The target is Replication factor A protein 3 from Mucorales, possibly just one domain of it. The site combines a helical stretch, neighbouring strands and adjoining loops. The binder is a nanobody, numbered sequentially along its chain rather than by an antibody scheme. All structures and binding effects here are computed, not measured, and may be mistaken.

Target: MDKPTPRINSSLREKYIGQTVRVIGKLVSLSGDTAVLESTDNGQILVHVNGESRWGTDYIEVIGQVEPDFTLKEFKTTNLGNDFS

Starting nanobody: QVQLQESGGGLVQAGGSLRLSCAASGSSISIYTSGWYRQAPGKEREFVAAISEKGQTSYADSVKGRFTISRDNAKNTVYLQMNSLKPEDTAVYYCAVIVIENPARKYWGQGTQVTVSS

Here is the predicted structure of the unmutated complex.
Amino acid sequence: MDKPTPRINSSLREKYIGQTVRVIGKLVSLSGDTAVLESTDNGQILVHVNGESRWGTDYIEVIGQVEPDFTLKEFKTTNLGNDFS
Amino acid sequence: QVQLQESGGGLVQAGGSLRLSCAASGSSISIYTSGWYRQAPGKEREFVAAISEKGQTSYADSVKGRFTISRDNAKNTVYLQMNSLKPEDTAVYYCAVIVIENPARKYWGQGTQVTVSS
Repeated sequence: MDKPTPRINSSLREKYIGQTVRVIGKLVSLSGDTAVLESTDNGQILVHVNGESRWGTDYIEVIGQVEPDFTLKEFKTTNLGNDFS
Repeated sequence: QVQLQESGGGLVQAGGSLRLSCAASGSSISIYTSGWYRQAPGKEREFVAAISEKGQTSYADSVKGRFTISRDNAKNTVYLQMNSLKPEDTAVYYCAVIVIENPARKYWGQGTQVTVSS
């Protein structure tokens, strides 16, 4: 079994540069090809969205790669609903 | 609007050192990621180093161990200390800041030339 994709928050990005991670957060904004996600530690992460994902709820899990500039290159999203804790 | 002004570039012999500065105005950079990129003639702009709003740092493999990014929040300035310079480091160096507002946007400086002679 391959190692599970780790779930991280904004403070762990340095450790996972170049790796695929899961981030759960609140969608703060979505504009063009970027989104801003507030992770569980209240840090805001810029996400480069792919053109096929649907950002349909306030709370999203993003699977993506941590980039050297601490942005997230999104591969997949999962809508978690509008009332998530 | 954020405006970025690089300084500190110049001509240096291989093995030498330079310190680049990027002074920001229009917004505090303490809450955003700042970074350095470079572009050699005929090549695409490439990542060099970044420092997050939380002080996390990241470096391109080609400069790791030789370059150090830092930030002075009181001066609203980000720095790149470049040691053990090689001719391959010759490029225009650009400062960038990722401003996370609605919409999020990356701002760029005008660039400063670094030339490393052998």

The first variant makes two swaps in CDR2, A50E and I51L. Ala50 rests against target Phe70, which Ile51 only grazes. The resulting binder is predicted to be far looser than the starting design. No reliable pose emerges. Glutamate may be too large or too acidic for a spot near target Phe70 and Asp69, though the swaps are not tested apart.

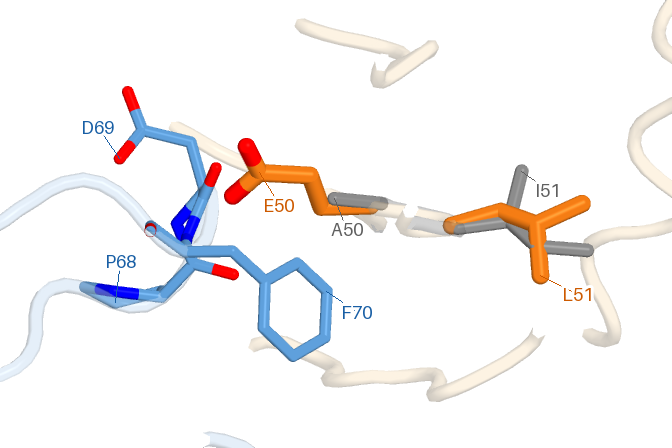
A50E and I51L laid onto the starting pose near target Pro68, Asp69 and Phe70, with old side chains gray, new ones orange and target residues blue. In every panel, a dashed line is a polar contact in that particular model; the text goes by what most predictions agree on, which may be fewer bonds.

Next come S52Y in CDR2 with I98H and A104F in CDR3. Ser52 contacts target Phe70, Ile98 contacts Asp69, and Ala104 skims Thr34, Val36 and Leu46. This variant is expected to underperform the starting design by a wide margin. Its placement is uncertain, perhaps because three new rings crowd the interface.

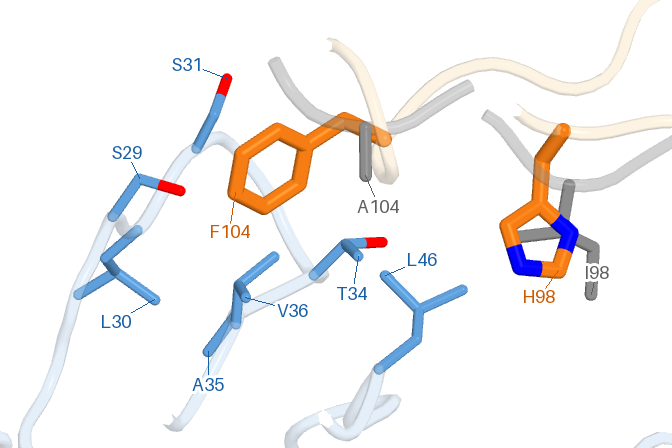
A104F and I98H near target Thr34, Val36 and Leu46.

I100P replaces a CDR3 isoleucine lying against target Val36 and Gln44. Carrying it, the binder is predicted to attach less firmly. Proline keeps both contacts, while the contacts around target Asp69 rearrange and binder Lys54 leaves target Ser10. Proline's constrained backbone may reposition the loop.

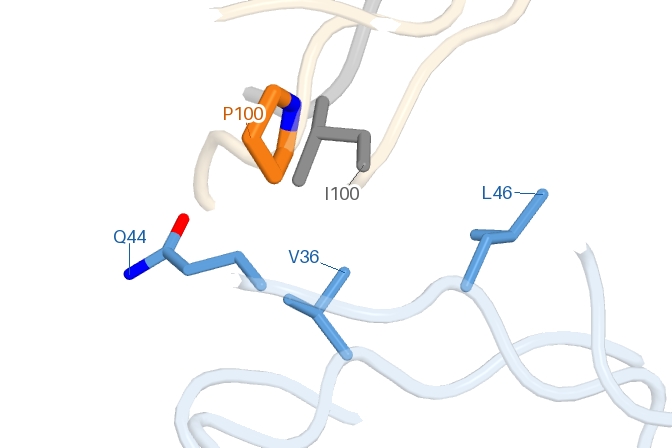
I100P beside target Val36, Gln44 and Leu46.

S58Q changes a CDR2 serine that touches target Pro68 and Phe70 and hydrogen-bonds to the Pro68 backbone. With it in place, the binder roughly matches the starting design in predicted binding, and the swap is not kept. Glutamine reaches target Ile17 and retains Phe70 but gives up Pro68, while binder Tyr32 gains hydrogen bonds. Gains and losses plausibly cancel.

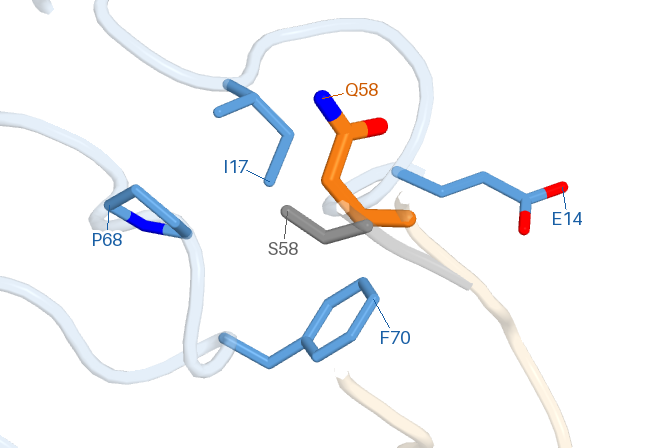
S58Q among target Glu14, Ile17, Pro68 and Phe70.

T33D in CDR1 is paired with N102F in CDR3. Thr33 brushes target Asp69 and Phe70, and Asn102 brushes Ser29. The result is a looser predicted binder. Asp33 forms a salt bridge with target Arg13 and Phe102 meets Ser31, but packing on Ser10 and Pro68 is reduced. The new acid's closeness to target Asp69 may offset its salt bridge.

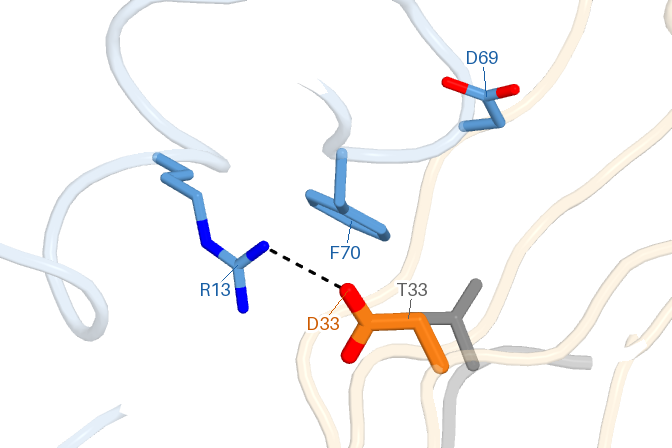
T33D with target Arg13, Asp69 and Phe70.

I100S returns to the isoleucine against target Val36 and Gln44. This variant is modelled to underperform the starting design. Serine still touches Val36 and hydrogen-bonds to Gln44. Since proline also falls short, isoleucine's larger nonpolar surface may be what suits this strand face.

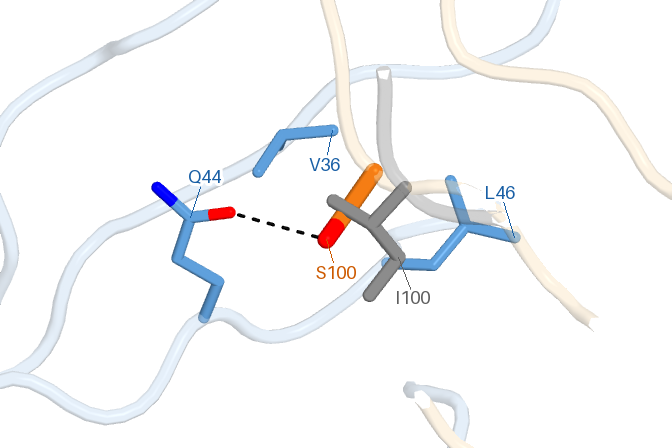
I100S beside target Val36, Gln44 and Leu46.

A50I, S52N and S58L alter three residues touching target Phe70, with Ser58 also bonded to the Pro68 backbone. Carrying them, the binder is expected to attach much less firmly. The model cannot place it with confidence. Crowding around Phe70 or the loss of Ser58's hydrogen-bonding group could be responsible.

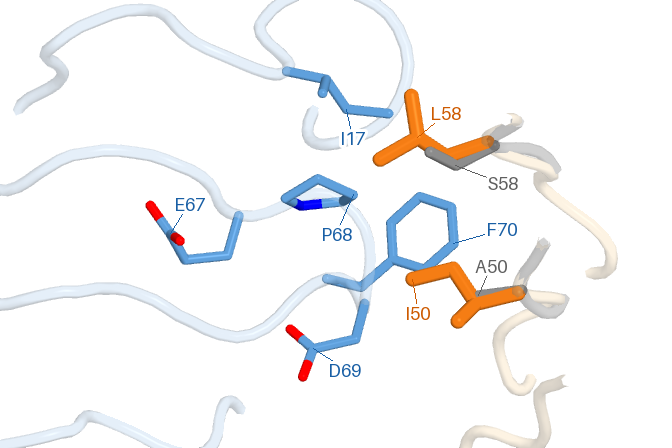
S58L and A50I laid onto the starting pose near target Ile17, Pro68, Asp69 and Phe70.

Another variant combines A50I, Q56F and S58V. All three original residues touch target Phe70; Gln56 also meets Glu14 and bonds to the Ser11 backbone, as Ser58 does to that of Pro68. With these in place, predicted binding falls far below that of the starting design. There is no dependable pose. Two polar side chains are lost, and position 50 is again enlarged.

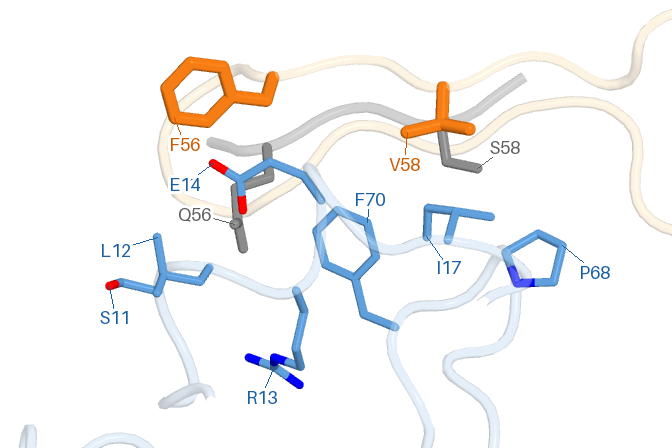
Q56F and S58V near target Ser11, Glu14, Pro68 and Phe70.

T33F, S52A and K106R span all three CDRs. Thr33 lightly touches target Asp69 and Phe70, Ser52 lies against Phe70, and Lys106 forms a salt bridge with Asp69. The resulting binder is predicted to be much looser. Without a trustworthy pose, there are no contacts to explain why.

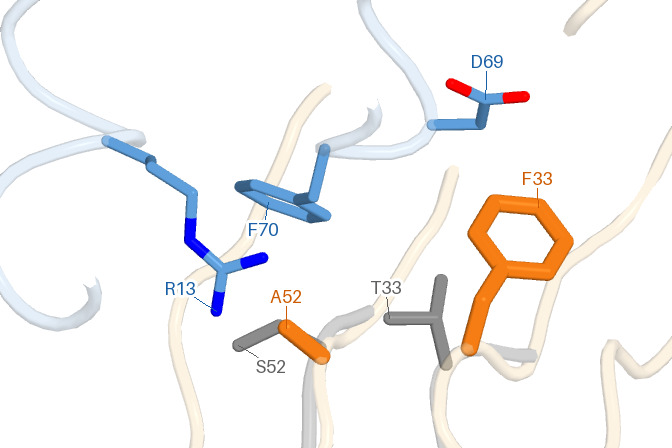
S52A and T33F near target Arg13, Asp69 and Phe70.

K54L and I98R replace a lysine resting on target Ser10 and Ser11 and the isoleucine against Asp69. This variant is predicted to outperform the starting design and becomes the best design so far. Leu54 keeps both serine contacts, Arg98 lies against target Leu46, and binder Thr33 gains a hydrogen bond to the target's Asp69 backbone. Removing a positive charge near target Arg13 may help, as may arginine's long aliphatic stem.

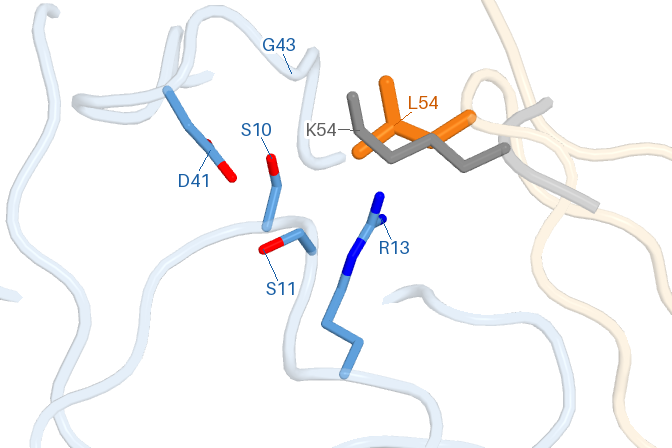
K54L beside target Ser10, Ser11 and Arg13.

On that background come T33I, S58N and P103I. Thr33 bonds to the target's Asp69 backbone, Ser58 bonds to the Pro68 backbone and touches Phe70, and Pro103 touches Val36. Carrying these swaps, the binder is expected to attach more firmly, and all three go forward. Ile33 packs against target Asp69 and Phe70, and Ile103 covers Val36, Gln44 and Leu46. Asn58 reaches Ile17 while keeping Phe70 and the Pro68 bond that glutamine loses. Wider packing with that bond intact probably helps, though no single swap can take the credit.

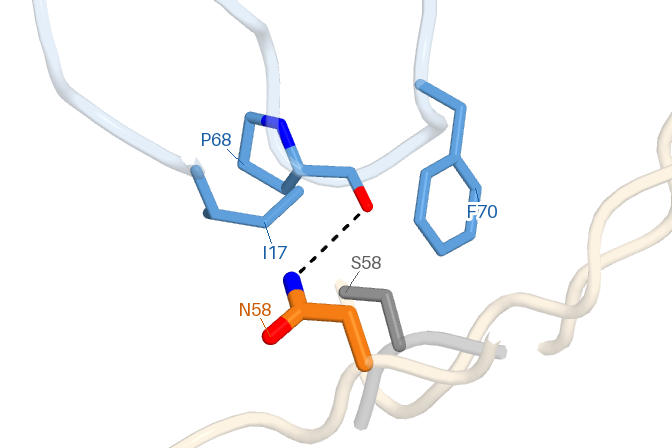
S58N with target Ile17, Pro68 and Phe70.

Y32R is tried with I51M. Tyr32 in CDR1 packs against target Gln44 and hydrogen-bonds to Arg13 and the backbones of Gln44 and Leu46, while Ile51 grazes Phe70. With both in place, the binder is modelled to fall well short of the best design so far. Arg32 holds only Gln44, and Met51 remains peripheral. Losing tyrosine's network and bringing a positive charge near target Arg13 are the likely costs.

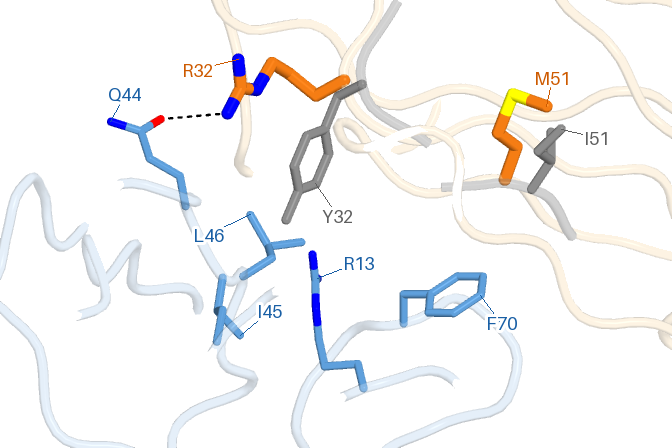
Y32R and I51M with target Arg13, Gln44, Leu46 and Phe70.

I51V and S52I change neighbours that respectively skim and pack against target Phe70. The result is a looser predicted binder. Val51 makes no lasting contact. Ile52 still meets Phe70, but binder Ile33 no longer does, and binder Glu53 loses its salt bridge to target Arg13. A branched side chain at 52 may displace these neighbours.

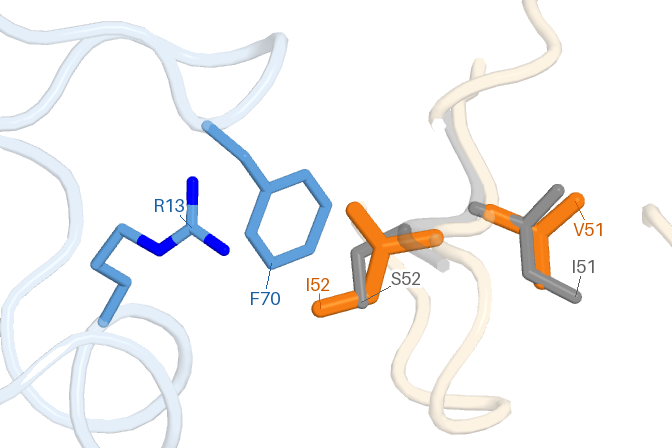
S52I and I51V near target Arg13 and Phe70.

N58G and R98Q remove the asparagine touching target Ile17, Pro68 and Phe70 and the arginine on Leu46. This variant is expected to underperform the best design so far by a large margin. Gly58 scarcely reaches its former partners. Gln98 retains Leu46, but binder Ile103 slips off target Val36 and Leu46. The gap left at 58 is a plausible cause, though Gln98 may contribute.

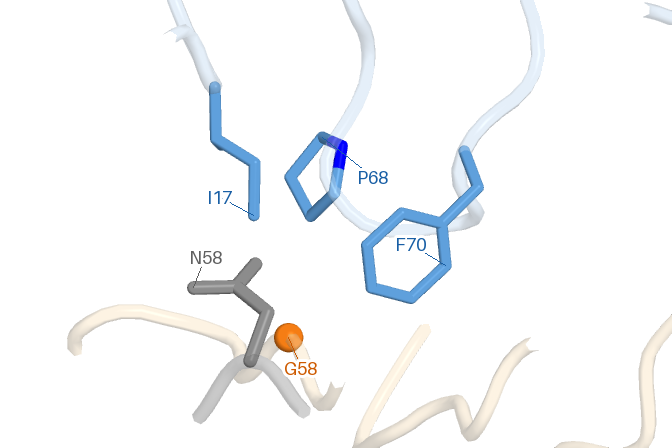
N58G facing target Ile17, Pro68 and Phe70.

K106L changes a lysine that now only brushes target Asp69. Carrying it, the binder is predicted to attach with about equal firmness, and the swap is not kept. Leucine makes no steady contact, suggesting that this position contributes little on this background.

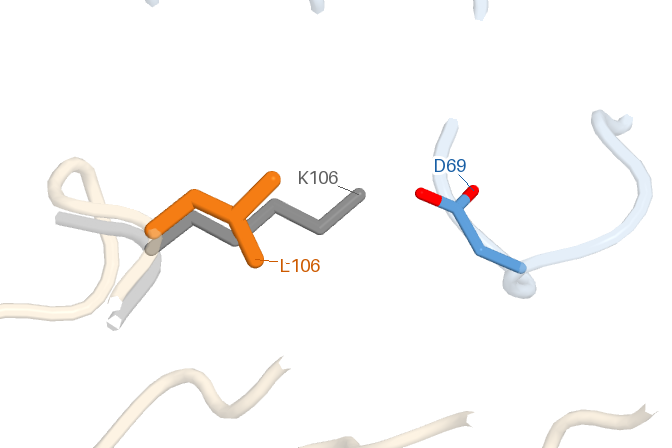
K106L near target Asp69.

S52N changes the serine against target Phe70 on its own. With it in place, the binder is predicted to outperform the best design so far, and the swap is kept. Asparagine still packs on Phe70, so the contacts do not explain the gain. Its earlier poor showing alongside A50I and S58L probably reflects those companions or the different background.

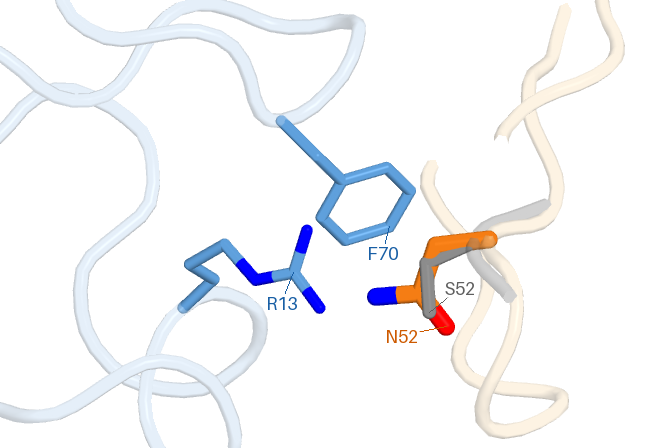
S52N beside target Arg13 and Phe70.

That variant is the best overall, carrying T33I, S52N, K54L, S58N, I98R and P103I. Its interface is confidently modelled, and its predicted binding is far better than at the start.

Final nanobody: QVQLQESGGGLVQAGGSLRLSCAASGSSISIYISGWYRQAPGKEREFVAAINELGQTNYADSVKGRFTISRDNAKNTVYLQMNSLKPEDTAVYYCAVRVIENIARKYWGQGTQVTVSS

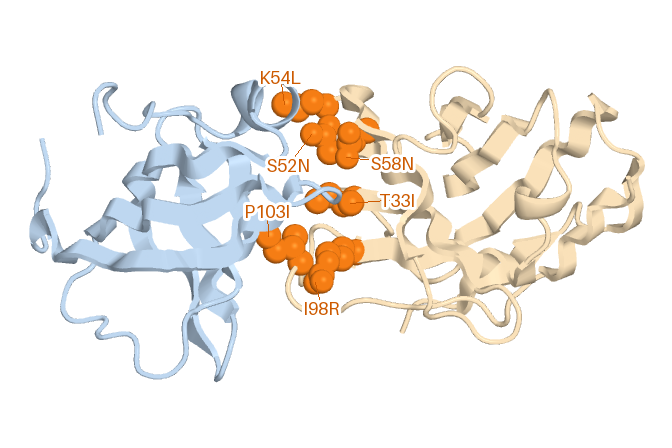
The whole final complex, with the target pale blue, the binder pale orange and side chains that differ from the start as orange spheres.

The predictions favor a binder that surrounds target Phe70 with small to medium side chains: Ile33, Ala50, Asn52, Gln56 and Asn58. Position 58 does best in designs where it both bonds to the target's Pro68 backbone and reaches Ile17, with framework Phe47 resting on Pro68. Along the target helix, they favor Tyr32 and Glu53 as polar partners for Arg13, Leu54 against Ser11, and Gln56 bonded to the Ser11 backbone. On the target strands, they favor aliphatic bulk from Ile103 over Val36, Gln44 and Leu46, with Arg98 also on Leu46.

They argue against enlarging Ala50, replacing Tyr32 with arginine, putting isoleucine at 52, or giving position 58 glycine or a purely nonpolar side chain, although each of these is seen only alongside other swaps. Proline and serine at 100 each weaken predicted binding on their own in the starting design, while a salt bridge from position 106 to target Asp69 appears dispensable in the later ones.